# Designing a minibinder for a Lactobacillaceae universal stress protein

Target sequence: MEKYKKIMVGLDGSEQSRLALERAIELAKLAGANLLLVTVQNDAKFMAMSAGTTATYRMDPMIVEDSRKQIREFMEKCVDQVKQEGIPVDAKIYYGDSKTELAEKLPESEDIDLIVIGATGLNRIERVLIGSNTNYIVQNAKCDVIIVKDPADSE

Starting binder: MSLSDEALDDLLALLQIFMRSLEDDDDDDDYYYVVYRGPDGTRFYFDVRVYREDGEVVLEVDPLSARVR

A model of the two together, with the target as the first chain:
């Protein structure tokens, strides 16, 4: 069955998102799907931490730009990894809150059939009740969603 | 929480893809949370555990989480 033709993977540099990418690569191989890699990065967290440190400590634009360079380099490595597997791949980088892009806009505009994301710190029951970008996607996505949990989550 | 036969077949095919990706000598279980959209747009939620036992792949799907909001 070839239900999934284009799979979106949410990446934030965590181990959970790395696992999500690995599983999405295997899914794409088996289903014959293309991948779209999308960052799920909260740029505002870095800015809020910098601004909230001291009243005299201004946001350093070089710290923000260095973080964004690291995100670009990370995405390039992920794209290369997918290309090495022979899978057609595109990438999009979002800074800040991307939950509506992942859940609603991209699935519609890019014909995404499946979203694969990692679930940082999720417990089976408690995390379903807690608001997060993952929880927003679960509740609002216009396509199927698979959340990849840490295989070492033994309790 | 009744799934149509077509929707159930689609879900099982998706989960079988995960079964094929499971490594033979990996003792750890794989855990997934799956949101499946049925034909009428109804959302079903599944907790899924995948593991290998005696050379066979086993899927455990929690049907209580299949209820939709």
């Amino acid at each position: 069955m070839e239900k999934y033709k284009k799979i979106m993977v949410g990446l934030d540099g965590s181990e959970q998102s790395r696992l999500a990418l690995e599983r999405a690569i295997e899914l794409a191989k088996l289903a014959g799907a293309n991948l779209l890699l999308v960052t799920v990065q909260n740029d505002a967290k870095f800015m809020a931490m910098s601004a909230g440190t001291t009243a005299t400590y201004r946001m350093d634009p070089m710290i923000v730009e260095d973080s964004r360079k690291q995100i670009r380099e990370f995405m390039e490595k992920c794209v290369d990894q997918v290309k090495q597997e022979g899978i057609p791949v595109d990438a999009k980088i979002y800074y800040g809150d991307s939950k509506t892009e992942l859940a609603e806009k991209l699935p519609e505009s890019e014909d995404i059939d499946l979203i694969v994301i990692g679930a940082t710190g999720l417990n089976r029951i408690e995390r379903v009740l807690i608001g997060s970008n993952t929880n927003y996607i679960v509740q609002n996505a216009k396509c199927d969603v698979i959340i990849v949990k840490d295989p070492a989550d033994s309790e | 929480m009744s799934l149509s036969d077509e929707a159930l077949d689609d879900l099982l095919a998706l989960l079988q893809i995960f079964m094929r990706s499971l490594e033979d000598d990996d003792d750890d279980d794989d855990y997934y949370y799956v949101v499946y959209r049925g034909p009428d747009g109804t959302r079903f939620y599944f907790d899924v555990r995948v593991y290998r036992e005696d050379g066979e792949v086993v899927l455990e799907v929690d049907p209580l989480s299949a209820r939709v909001r």

All structures and outcomes here are computed predictions, with no affinity measured.

## Mutant 1

In the binder, Leu14 packs against target Tyr4 and Ile146, Tyr33 pairs its backbone with target Ile147, and Arg49 has no steady partner. What does Leu14Phe + Tyr33Arg + Arg49Tyr do?

It is expected to reduce affinity sharply, and no reliable pose emerges. Added bulk at 14 or charge beside target Ile147 could disrupt nonpolar packing.

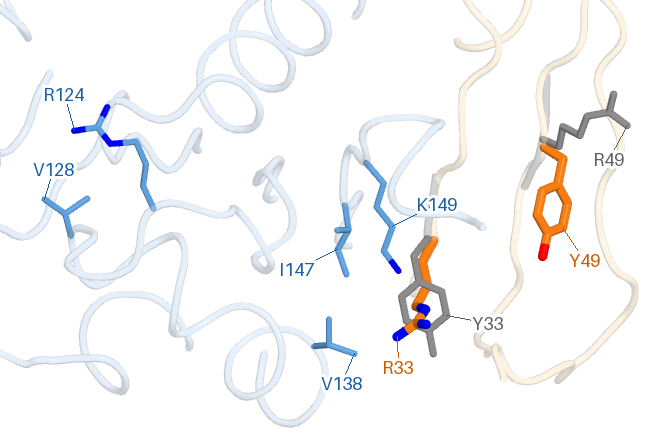
Tyr33Arg and Arg49Tyr with target Val138, Ile147 and Lys149; close-ups show old side chains gray, new ones orange and target residues blue. Throughout, dashed lines are the polar contacts of just the one model drawn; only those that persist from model to model count as bonds in the text.

## Mutant 2

Ala13 touches target Met1, Tyr31 pairs with target Lys149, and Arg43 hydrogen-bonds to the backbone of target Gln139. How does Ala13Thr + Tyr31Val + Arg43Lys fare?

Affinity is expected to fall. Thr13 meets target Lys3, while Val31 and Lys43 retain those hydrogen bonds. Elsewhere, the binder helix loses contact with target Leu27 and Asp30 loses its salt bridge to target Arg23, which may explain the decline.

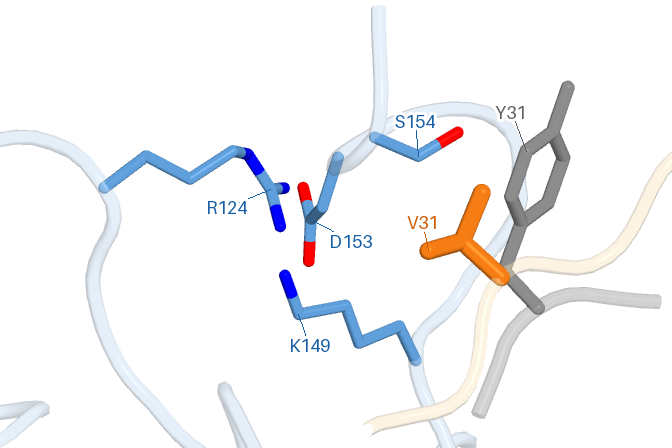
Tyr31Val with target Lys149 and Ser154.

## Mutant 3

Ile17 rests on target Leu27 and Leu30, and Asp28 grazes target Pro151. Tyr32 hydrogen-bonds to target Arg23 and covers Ile146 and Val148. What follows from Ile17Leu + Asp28Thr + Tyr32Asp?

A large reduction in affinity is expected, with the placement uncertain. Tyr32Asp is the natural suspect, since it replaces a ring with a charge beside nonpolar residues.

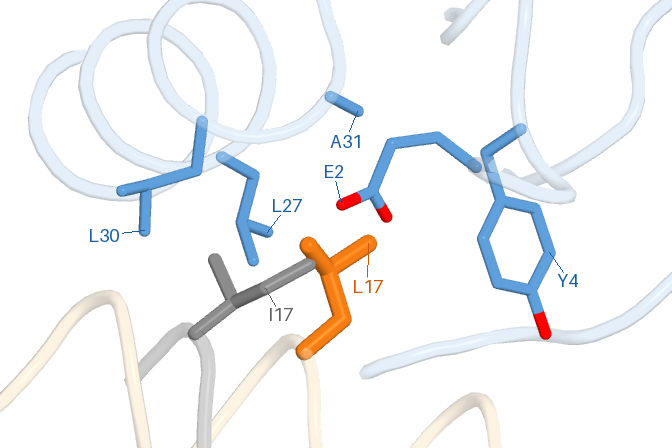
Ile17Leu with target Tyr4, Leu27, Leu30 and Ala31.

## Mutant 4

Asp29 brushes target Pro151, Asp30 forms a salt bridge with target Arg23, and Arg43 bonds to target Gln139. What about Asp29Pro + Asp30Pro + Arg43Glu?

These changes are expected to reduce affinity greatly and yield no dependable complex. Consecutive prolines may distort the start of the binder's first strand, and glutamate cannot donate hydrogen bonds to backbone carbonyls as arginine can.

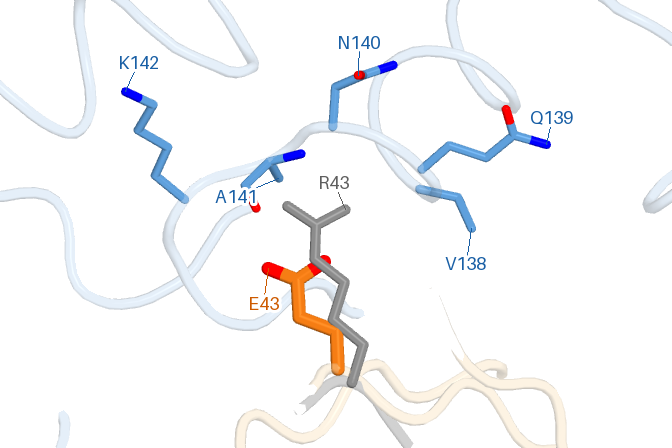
Arg43Glu overlaid on the parent's pose, with target Val138 through Lys142.

## Mutant 5

Arg20 leans on target Leu30, and Val34 lightly touches target Val145 and Ile146. Val35 pairs with target Val145 and packs against Val138. How does Arg20Phe + Val34Ile + Val35Tyr compare?

Expected affinity drops steeply, and the pose is unresolved. Tyrosine may be too large for the space at 35, although the changes cannot be separated.

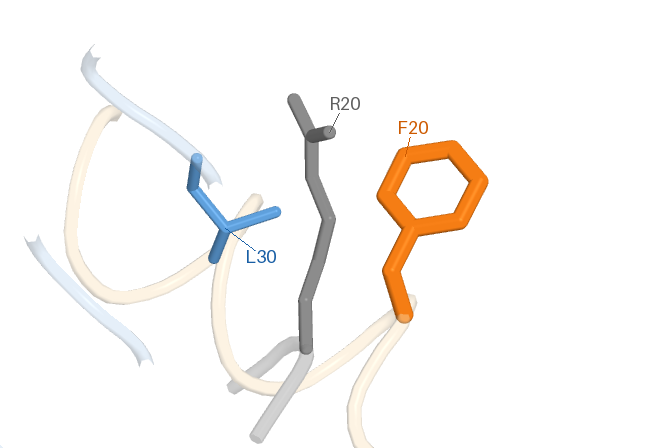
Arg20Phe overlaid on the parent's pose, with target Leu30.

## Mutant 6

Tyr31 lies along target Lys149, Tyr32 spans target Arg23, Ile146 and Val148, and Tyr36 skims target Lys3 and Asp144. What does Tyr31Val + Tyr32Trp + Tyr36Asn do?

This mutant is expected to reduce affinity severely, leaving no trustworthy pose. Tryptophan is bulkier and lacks tyrosine's hydroxyl, so aromatic character alone may not suffice at 32.

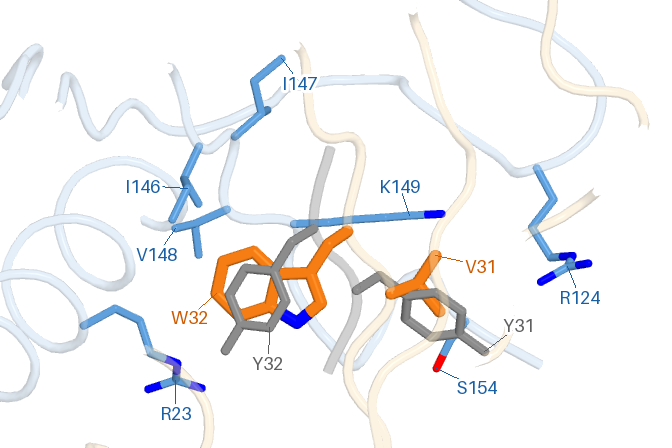
Tyr32Trp and Tyr31Val with target Arg23 and Ile146 through Lys149.

## Mutant 7

Arg20 contacts target Leu30, while Tyr32 bridges target Arg23, Ile146 and Val148. What is the effect of Arg20Phe + Tyr32Ala?

Much lower affinity is expected, again without a settled placement. Alanine probably leaves a gap where the ring sat, though Phe20, also present in mutant 5, may share responsibility.

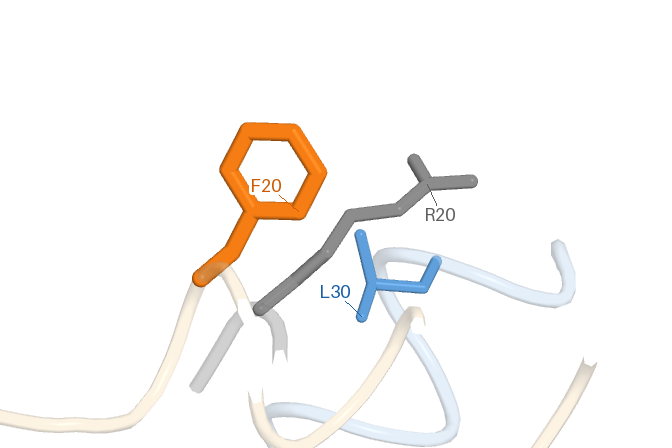
Arg20Phe overlaid on the parent's pose, with target Leu30.

## Mutant 8

Asp29 sits near target Pro151, Val35 against target Val138 and Val145, and Arg43 at target Gln139. How does Asp29Phe + Val35Leu + Arg43Gln fare?

The combination is expected to reduce affinity substantially, and its pose is unreliable. Leucine favors strands less than valine does, and glutamine lacks arginine's reach; either could matter.

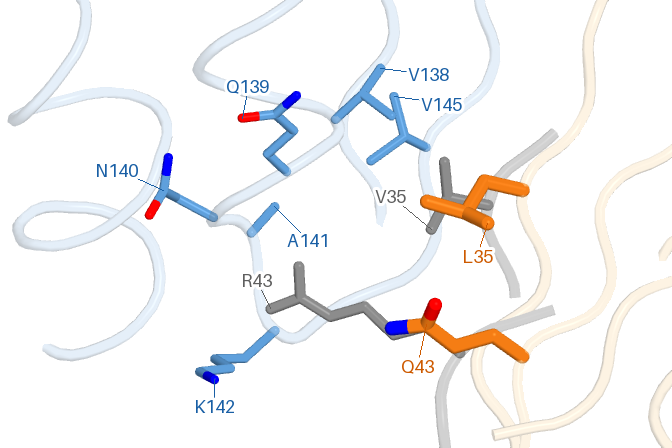
Val35Leu and Arg43Gln with target Val138, Gln139 and Val145.

## Mutant 9

Phe18 packs against target Leu27 and Ile146, and Tyr45 against target Val138. What happens with Phe18Tyr + Tyr45Trp?

Affinity is expected to decrease, and no convincing pose is found. Both side chains grow, so crowding is plausible, as is the cost of burying a hydroxyl at 18.

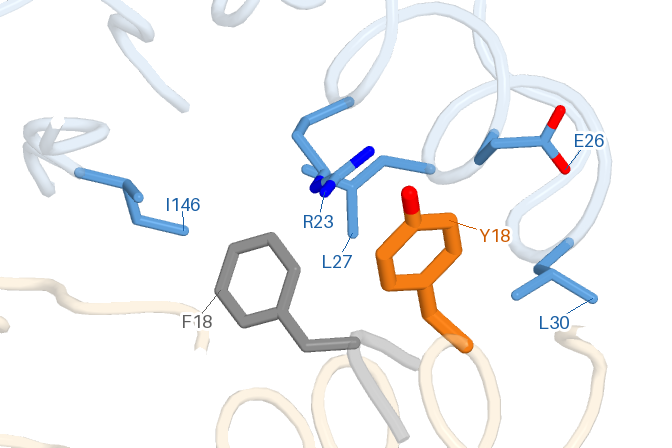
Phe18Tyr overlaid on the parent's pose, with target Arg23, Leu27 and Ile146.

## Mutant 10

Ile17 contacts target Leu27 and Leu30, Asp29 grazes target Pro151, and Arg69 has no regular partner. What does Ile17Leu + Asp29Glu + Arg69Gln do?

It is expected to enhance affinity and becomes the parent sequence. Leu17 additionally reaches target Tyr4 and Ala31, while Glu29 and Gln69 add no contacts. Ser21 gains hydrogen bonds to target Arg23, though Asp30's salt bridge disappears. Leucine probably fills the nonpolar patch better, suggesting that mutant 3 suffered from its other changes.

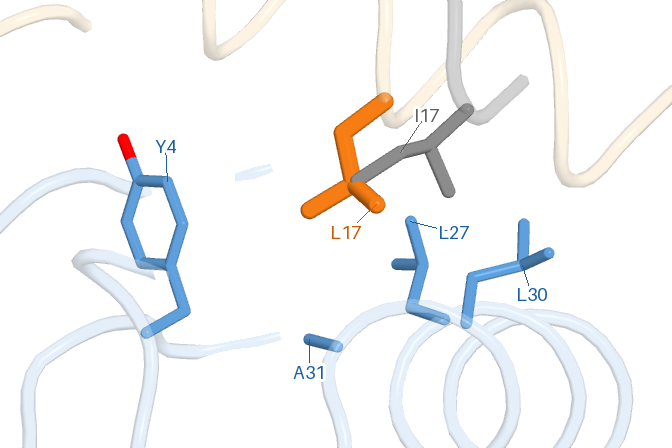
Ile17Leu with target Tyr4, Leu27, Leu30 and Ala31.

## Mutant 11

Leu14 now touches target Tyr4 and Asp144, Phe18 touches target Arg23 and Ile146, and Leu64 brushes target Arg124 and Arg127. How does Leu14Asn + Phe18Leu + Leu64Glu compare?

A steep loss of affinity is expected, with no secure placement. Asparagine is polar and a poor helix former, so it may undermine packing against target Tyr4.

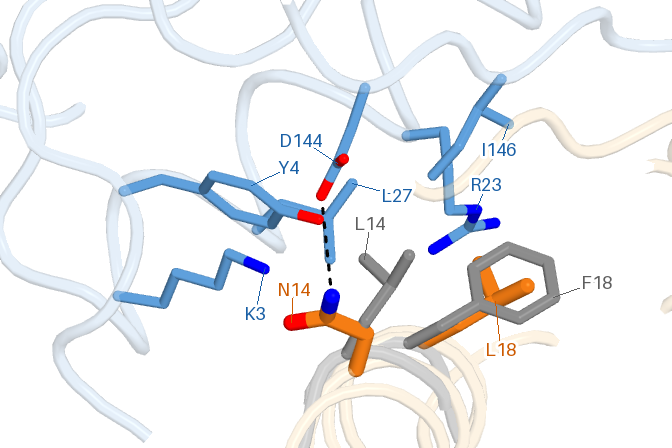
Leu14Asn and Phe18Leu with target Tyr4, Arg23, Asp144 and Ile146.

## Mutant 12

Tyr31 covers target Lys149, Pro151 and Ser154. Arg37 packs against target Lys142 and Cys143, while Ser65 has no steady contact. What follows from Tyr31Asp + Arg37Gly + Ser65Asn?

These changes are expected to reduce affinity greatly. Asp31 gains a salt bridge to target Lys149 but loses Pro151 and Ser154. Gly37 keeps only a backbone bond to target Asp144, and Arg43 loses target Asn140. The new charge pair apparently cannot repay the lost packing.

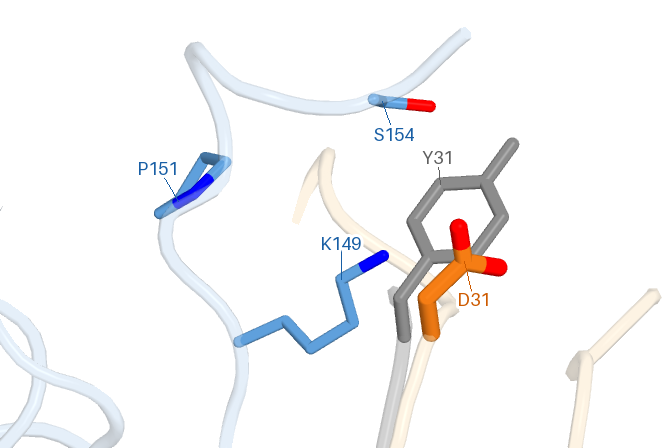
Tyr31Asp with target Lys149, Pro151 and Ser154.

## Mutant 13

Ser21 hydrogen-bonds to target Arg23 and packs against Glu26 and Leu27. Leu8 has no steady partner, and Leu64 skims target Arg124 and Arg127. What about Leu8Ile + Ser21Ala + Leu64Ala?

Expected affinity falls sharply. Ala21 loses the hydrogen bonds and only grazes the target helix, and Leu14, Leu17 and Phe18 each shed a contact, although Asp30 and Tyr32 gain some. Serine may help seat the binder helix; the other changes could also disturb the fold.

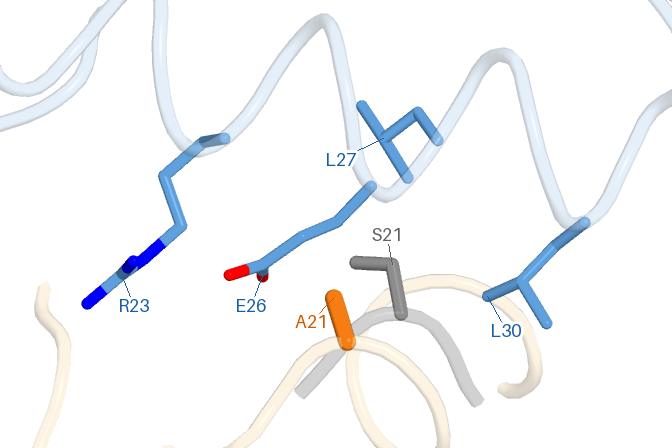
Ser21Ala with target Arg23, Glu26, Leu27 and Leu30.

## Mutant 14

Asp25 forms a salt bridge with target Arg23, Tyr31 covers target Lys149, Pro151 and Ser154, and Tyr33 touches target Leu122, Val138 and Ile147. What does Asp25Ser + Tyr31Leu + Tyr33Leu do?

It is expected to reduce affinity. Leu31 preserves the contacts, while Leu33 keeps only target Ile147. The salt bridge and one hydrogen bond from Ser21 vanish, so a weaker hold on target Arg23 is a plausible cause.

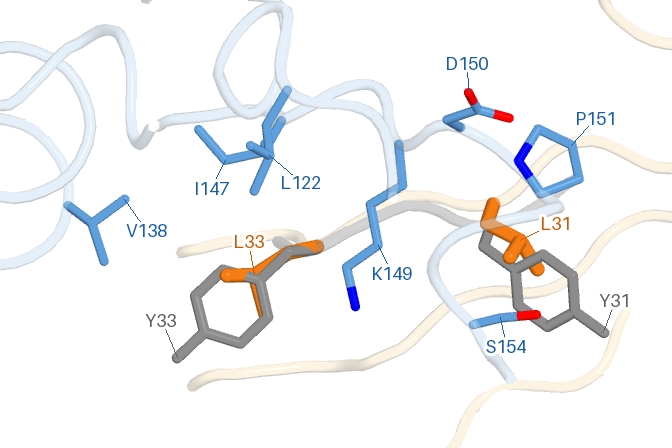
Tyr33Leu and Tyr31Leu with target Leu122, Val138, Ile147 and Lys149.

## Mutant 15

Arg37 lies against target Lys142 and Cys143, with a backbone bond to Asp144, and Tyr45 rests on target Val138. How does Arg37Leu + Tyr45Phe fare?

The pair is expected to enhance affinity and is carried into the parent sequence. Both residues keep their contacts, and Leu17 gains target Met1. Contacts say little here, but leucine may help by removing a positive charge beside target Lys142 while retaining packing that glycine lacks.

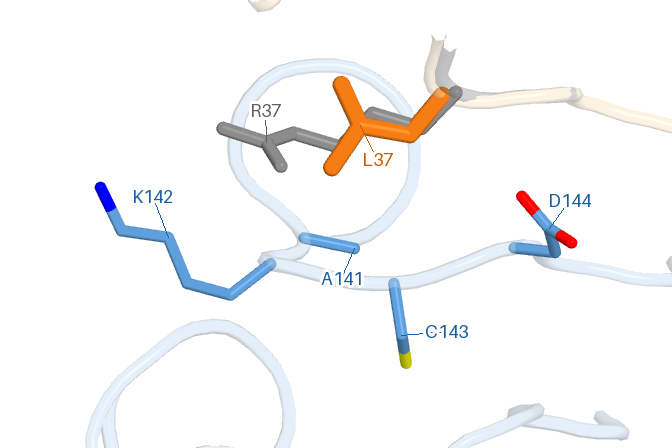
Arg37Leu with target Ala141 through Asp144.

## Mutant 16

Phe18 contacts target Arg23 and Ile146, Asp27 has no steady partner, and Tyr33 touches target Leu129 and Ile147. What is the effect of Phe18Leu + Asp27Arg + Tyr33Leu?

Affinity is expected to improve, making this the parent sequence. Arg27 forms a salt bridge with target Glu22, despite lying near the like-charged Arg23. Leu18 keeps only target Arg23 and Leu33 only target Ile147, while Tyr32 picks up target Ile146 and Asp10 pairs with target Lys3. The salt bridges may drive the gain. Both leucines are tolerated here, which points toward the other changes in mutants 11 and 14.

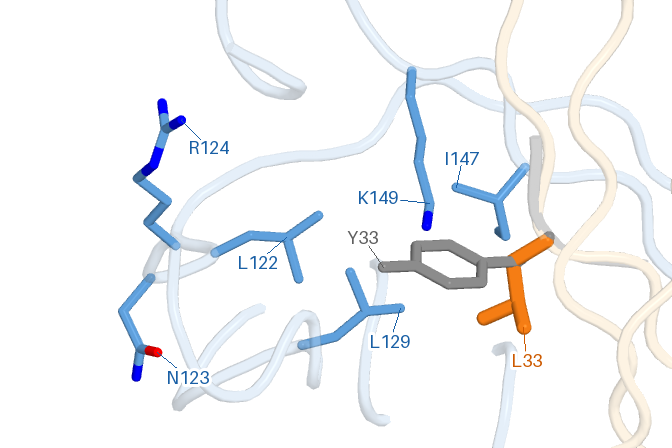
Tyr33Leu with target Leu122, Leu129, Ile147 and Lys149.

## Mutant 17

Ala13 now has no steady contact, and Tyr36 only brushes target Lys3 and Asp144. What does Ala13Glu + Tyr36His do?

This mutant is expected to reduce affinity drastically and has no reliable pose. Such sparse contacts do not explain the loss; these residues might support the binder's own fold.

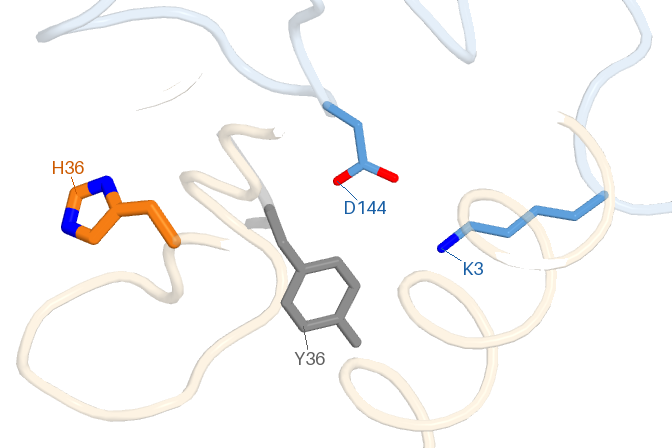
Tyr36His overlaid on the parent's pose, with target Lys3 and Asp144.

## Mutant 18

Ala13 lacks a steady partner, Arg20 leans on target Leu30, and Tyr31 contacts target Lys149 and Ser154. How does Ala13Glu + Arg20Glu + Tyr31Pro compare?

Lower affinity is expected. Glu13 and Glu20 merely graze target Met1 and Leu30, respectively. Pro31 keeps a backbone bond to target Lys149 and trades Ser154 for Pro151. Reduced packing at 20 or proline's strain on the strand may be responsible.

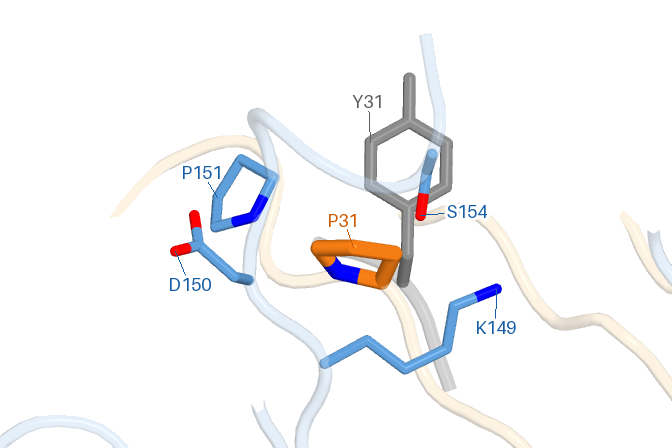
Tyr31Pro with target Lys149, Pro151 and Ser154.

## Mutant 19

Binder Met1 has no steady contact, Tyr31 lies along target Lys149 and Ser154, and Tyr36 skims target Lys3 and Asp144. What follows from Met1Pro + Tyr31Pro + Tyr36His?

The changes are expected to reduce affinity greatly. Pro31 again trades target Ser154 for Pro151, and His36 gains a hydrogen bond to target Asp144. The contacts do not account for the drop, though both His36 mutants fare very poorly.

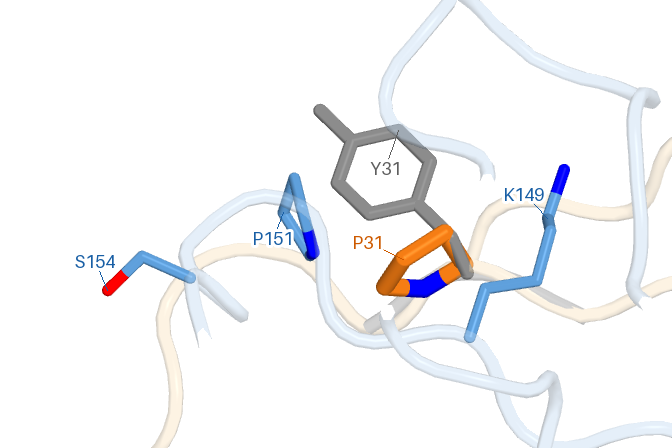
Tyr31Pro with target Lys149, Pro151 and Ser154.

## What the predictions favor

Mutant 16 is the best design, with a confidently modelled interface and far higher expected affinity than the start. It carries Ile17Leu + Phe18Leu + Asp27Arg + Asp29Glu + Tyr33Leu + Arg37Leu + Tyr45Phe + Arg69Gln.

Final binder: MSLSDEALDDLLALLQLLMRSLEDDDRDEDYYLVVYLGPDGTRFFFDVRVYREDGEVVLEVDPLSARVQ

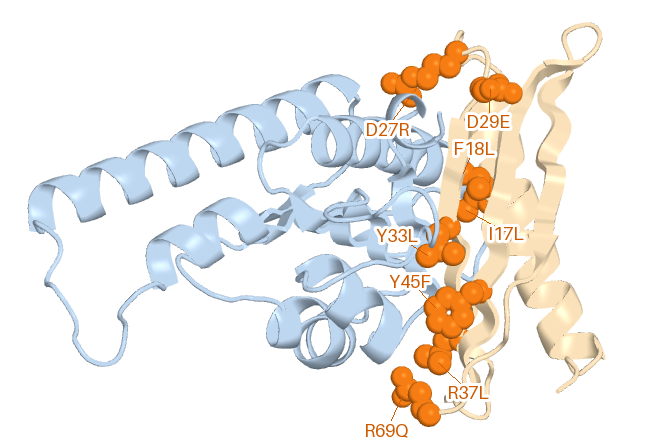
The final complex, with the target pale blue, the binder pale orange and side chains that differ from the start as orange spheres.

Because changes come in groups, preferences at single positions remain inferences. The predictions favor a binder strand paired with target Val145, Ile147 and Lys149 through positions 35, 33 and 31. That strand does best with tyrosine at 31, 32 and 36, compact valine at 35, and leucine at 33 and 37. On the second strand, Arg43 bonds to the backbone of target Gln139 through Ala141, Phe45 covers target Val138, and Asp47 pairs with target Lys149.

On the binder helix, leucines at 14 and 17 suit the nonpolar patch spanning target Tyr4, Leu27, Leu30 and Ala31, with Arg20 alongside. Target Arg23 is a hub, held by polar bonds from Ser21, Asp25 and Tyr32 and by packing from Leu18 and Leu22. Asp10 and Arg27 complement target Lys3 and Glu22.

The predictions discourage replacing Tyr32, Tyr36 or Arg43, enlarging Val35, putting proline at the start of the first strand, and removing polar partners of target Arg23. They also disfavor giving up nonpolar packing for charged or polar groups, even when a new salt bridge appears.